A nanobody against an SHSP domain-containing protein from the Patescibacteria group

An arginine offered its long, positively charged side chain from one strand of the target, an SHSP domain-containing protein from the Patescibacteria group. Neighboring strands and loops, rich in valine, threonine and proline, completed the site. The structures and binding outcomes described here came from computer prediction, not from measurement.

Target sequence: MSDQEYLNALAQTVLKSEEGQLSVDVIETPVSVVIRSAIAGLDASDLDVNVTHDTVTIRGTRHHHQSSHPEEIVHVQECFWGTFSRSVVLPCRVKGDEADAAIRNGILTITLPKAEPDGRIPVVDLNV

Starting nanobody, numbered sequentially along the chain: EVQLVESGGGLVQAGGSLRLSCVASGITIGNNQMAWYRQPPGNERDWVATILGRSKYYADSVKGRFTVSRDNAKNTLYLQMNSLEPEDTATYYCWDLPDFIWGQGTLVTVSS

That arginine, target R104, began in a salt bridge with the binder's D99. All mutations were in the binder, and each variant was compared with the baseline, the best design up to that point.

G53R replaced a CDR2 glycine that had no steady contact with the target. Predicted affinity was about the same, and the glycine stayed. The arginine formed a salt bridge with target D100 and binder Q33 reached target T111, but the pose shifted, which may have offset those gains.

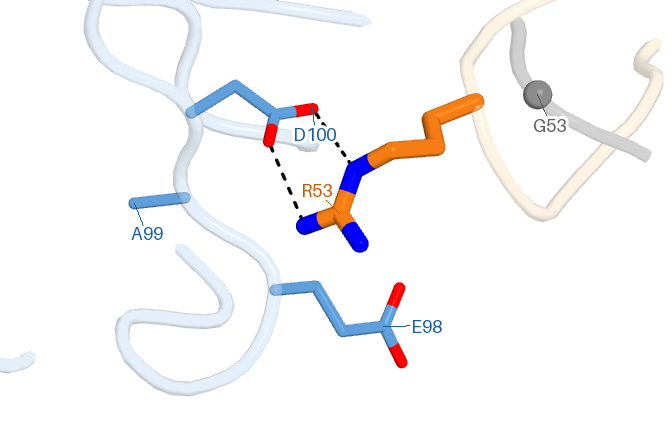
G53R near target E98, A99 and D100, with the old side chain gray, the new one orange and target residues blue. The close-ups each come from a single predicted structure, whose polar contacts are dashed; the text counts only contacts that most of the models share.

T50Q/Y57D changed two CDR2 residues that lay against target V31, with Y57 also touching target P117. The variant was far inferior by the score, and the model could not place it with confidence. Polar and charged replacements probably suited this nonpolar loop poorly, though neither was tested alone.

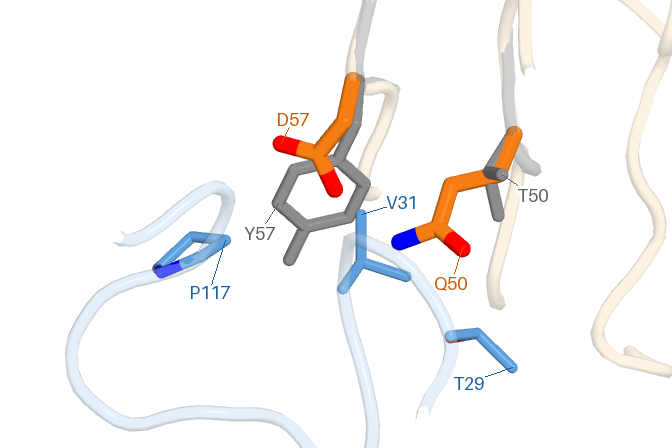
T50Q/Y57D laid onto the earlier design's pose, with target T29, V31 and P117.

L97Y enlarged a CDR3 leucine that rested on target V34 and T111. Predicted affinity fell, and no reliable pose emerged. A rigid aromatic ring may have been too bulky to lie against these strands.

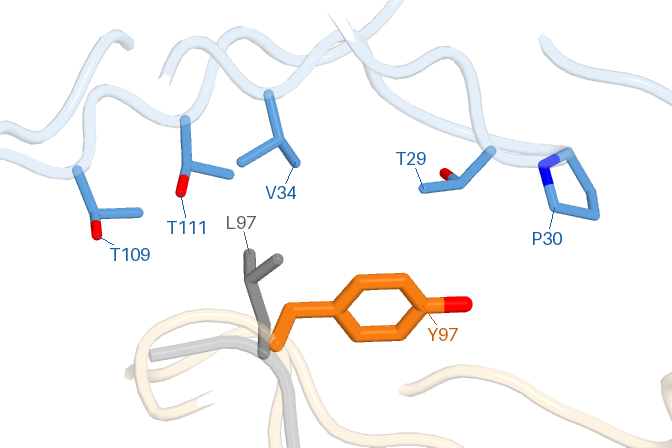
L97Y with target T29, P30, V34, T109 and T111.

T50Y put an aromatic ring where the small threonine met target V31. The mutation was expected to hurt binding. The pose was uncertain, so crowding against the valine was only a plausible explanation.

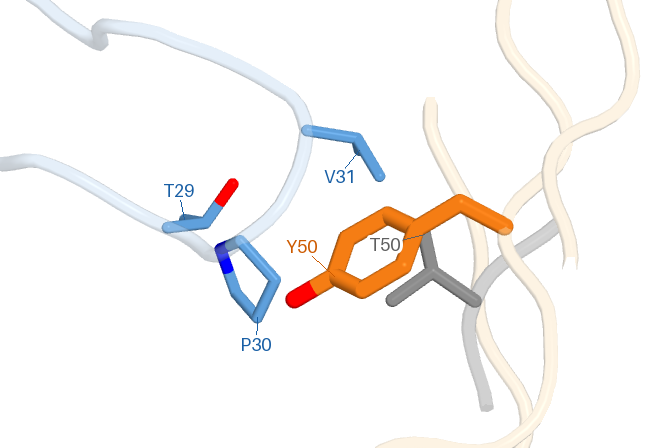
T50Y with target T29, P30 and V31.

I27M/F100W altered a CDR1 isoleucine that grazed target R104 and a CDR3 phenylalanine that covered target I27, V34 and R36. The score hardly moved, and the baseline stood. Methionine still only grazed R104. Tryptophan kept target I27 and R36 but lost V34, while binder L97 lost target T111, so the larger ring seemed tolerated without adding anything.

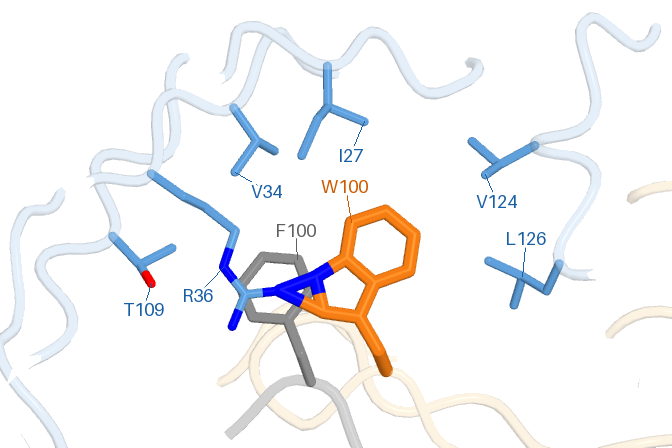
F100W with target I27, V34, R36, T109, V124 and L126.

G26I added a branched side chain at a CDR1 position with no lasting target contact. Predicted affinity was essentially unchanged, and the mutation was not kept. The isoleucine only brushed target R104, probably burying too little surface to matter.

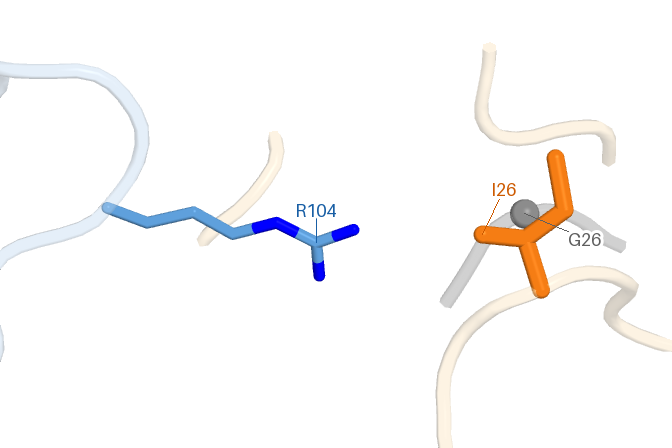
G26I beside target R104.

L52F/F100I exchanged aliphatic and aromatic character at two positions, CDR2 L52 on target P113 and CDR3 F100 over target I27, V34 and R36. The modelled interface deteriorated sharply, leaving no dependable pose. Phenylalanine may have crowded the proline, or isoleucine may have covered the strands less well than a flat ring.

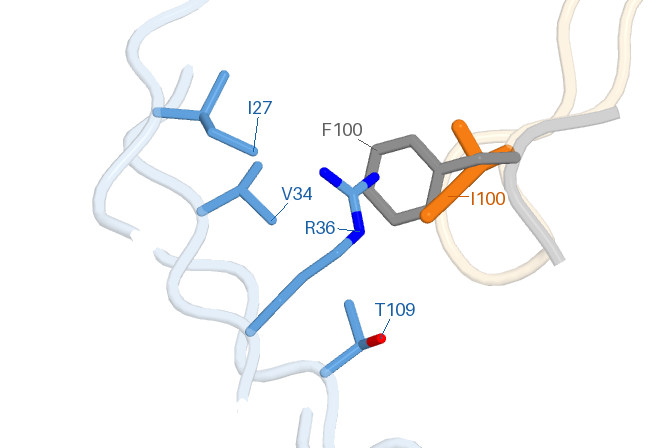
F100I with target I27, V34, R36 and T109.

Q33E/D99E changed the CDR1 glutamine that hydrogen-bonded to target T29 and S32, and lengthened the aspartate paired with target R104. Predicted affinity rose, and this variant became the baseline. E33 kept the hydrogen bonds and settled against target T29 and V31, E99 kept the salt bridge, and framework W47 gained target G119. A carboxylate may have accepted bonds from the two hydroxyls more strongly, or the longer acid may have reached the arginine more easily.

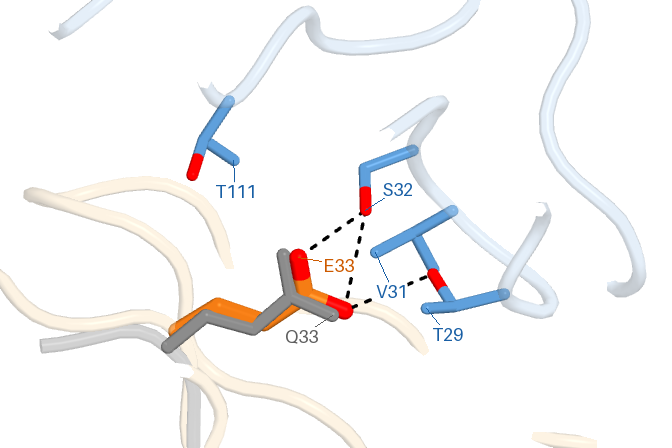
Q33E with target T29, V31, S32 and T111.

E33L/W95E removed the glutamate bonded to target T29 and S32 along with the CDR3 tryptophan that leaned on T29. Predicted affinity was much lower, and the binder's placement became uncertain. Leucine could not form the side-chain hydrogen bonds, and an acid at 95 was probably a poor substitute for a broad ring.

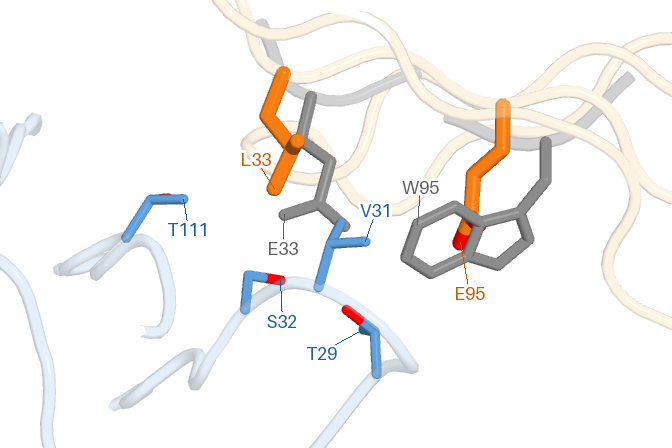
E33L/W95E with target T29, V31, S32 and T111.

K56L/L97G replaced a CDR2 lysine with no regular target contact and removed the leucine side chain from target V34 and T111. The variant was superior by the score, and both mutations were carried forward. L56 lightly touched target V123, G97 just reached target R36, and binder W47 lost target G119. These sparse contacts did not explain the gain. Glycine may have let CDR3 settle more comfortably, consistent with the earlier tyrosine result, but its effect was not isolated.

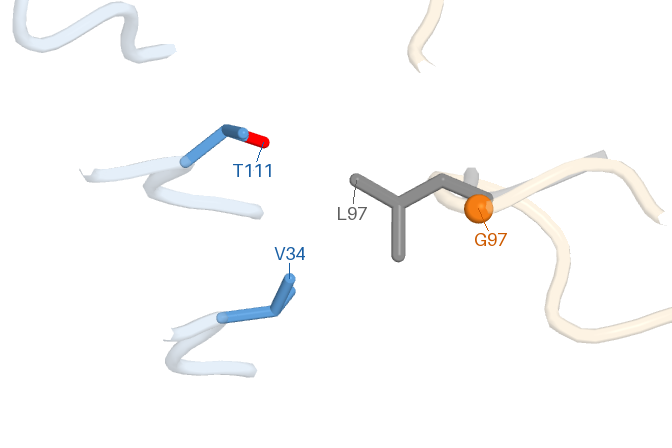
L97G with target V34 and T111.

L52S/S55L moved a leucine within CDR2, from the position on target P113 to one with no stable contact. Predicted affinity dropped steeply. S52 made no steady contact, while L55 met target P122. Binder R54 lay on target V124 and formed a backbone hydrogen bond with D125, and binder W47 reached target R120. However, W47 lost target V31 and E33 no longer nestled against target T29. New contacts along the target's tail apparently could not replace those at the center.

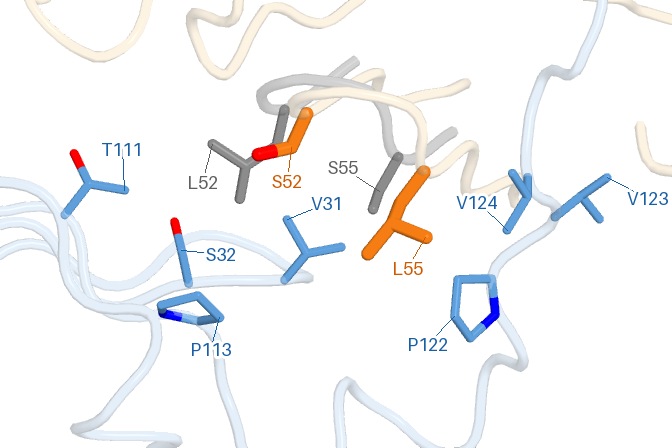
L52S/S55L with target V31, S32, T111, P113, P122, V123 and V124.

E33P put proline in place of the glutamate that rested on target T29 and bonded to T29 and S32. This was expected to hurt binding badly, and no trustworthy pose was found. Like leucine, proline lacked a hydrogen-bonding side chain, and it may also have distorted the backbone.

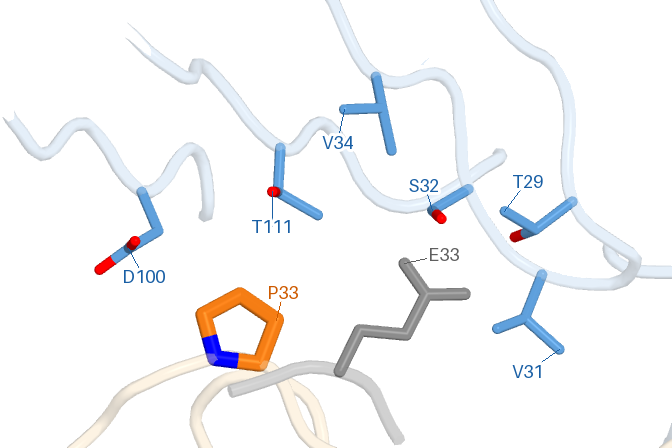
E33P with target T29, V31, S32, V34, D100 and T111.

I27V/L56G trimmed two binder residues with only glancing contacts, I27 at target R104 and L56 at target V123. The variant was inferior by the score. V27 sat more firmly against R104, while G56 had no steady contact. The leucine may have mattered more than its light touch suggested, though the valine could also have been responsible.

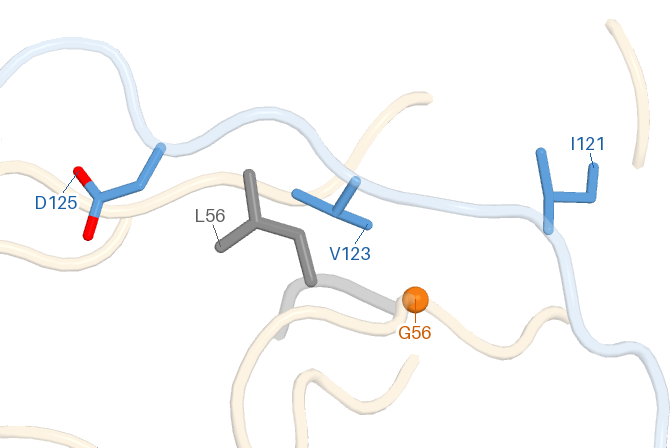
L56G with target I121, V123 and D125.

T50V swapped the hydroxyl of the threonine beside target V31 for a methyl group. Predicted affinity fell a long way. Valine still touched V31, but binder W47 lost its contact there. Since valine and threonine are nearly the same size, bulk alone could not account for the results at this position. The hydroxyl may have helped arrange the neighboring binder residues.

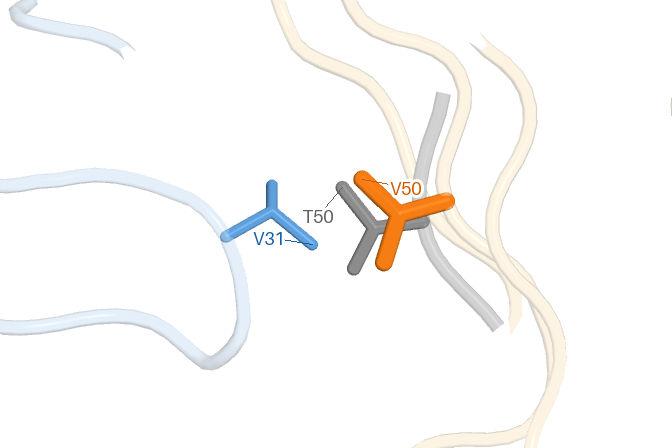
T50V beside target V31.

P98F replaced a CDR3 proline whose backbone hydrogen-bonded to target R36. The modelled interface improved, and the variant became the baseline. F98 kept that bond and laid its ring across target A102, R104 and T109. It probably helped by covering surface the proline had left open, including part of the arginine side chain.

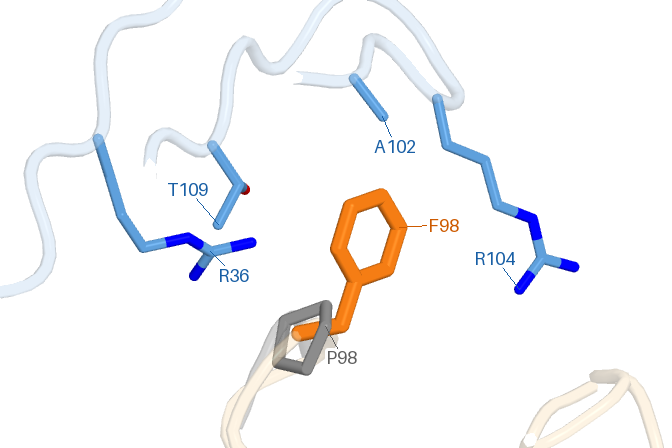
P98F with target R36, A102, R104 and T109.

F98Y/F100Y added a hydroxyl to each of two CDR3 rings, one on target A102, R104 and T109 and the other on target I27, V34 and R36. Predicted affinity was far lower. Both tyrosines kept their contacts, but the backbone of binder G26 lost a hydrogen bond to target R104. The cost of burying a hydroxyl may have contributed, although the contacts did little to explain so large a drop.

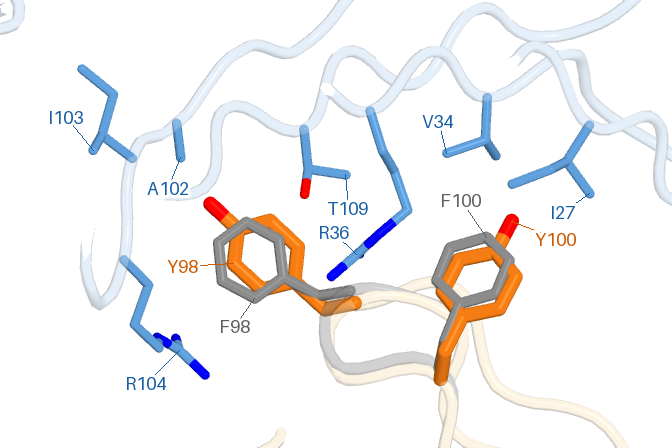
F98Y/F100Y with target I27, V34, R36, A102, I103, R104 and T109.

The best design overall carried Q33E/K56L/L97G/P98F/D99E. It was far superior to the start by the score, and its predicted interface was of moderate confidence.

Final nanobody: EVQLVESGGGLVQAGGSLRLSCVASGITIGNNEMAWYRQPPGNERDWVATILGRSLYYADSVKGRFTVSRDNAKNTLYLQMNSLEPEDTATYYCWDGFEFIWGQGTLVTVSS

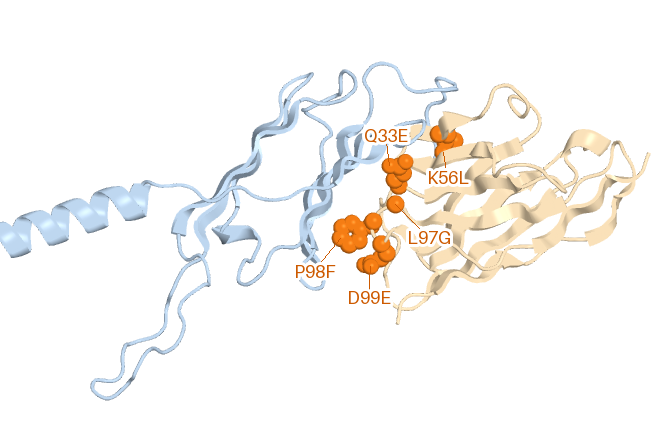
The final complex, with the target pale blue, the binder pale orange and side chains that differ from the start as orange spheres.

The predictions favored a binder that surrounded target R104 with an acid at 99, a phenylalanine at 98 and a backbone hydrogen bond from G26. They also favored an aromatic ring at binder 100 over target I27, V34 and R36, with phenylalanine retained and tryptophan tolerated. Target T29 and S32 were best served by a hydrogen-bonding side chain at binder 33, glutamate in the best design, with W95 alongside.

Around target P30 and V31, the favored arrangement was binder W47, T50 and Y57, with L52 on target P113. Binder Y58 added a backbone bond to target G119 and contact with I121. Glycine at 97 and leucine at 56 were favored as a pair. The predictions argued against the tested replacements for T50, even valine, and against proline at 33, tyrosine at 97, tyrosines at both 98 and 100, and giving up central contacts to reach the target's tail.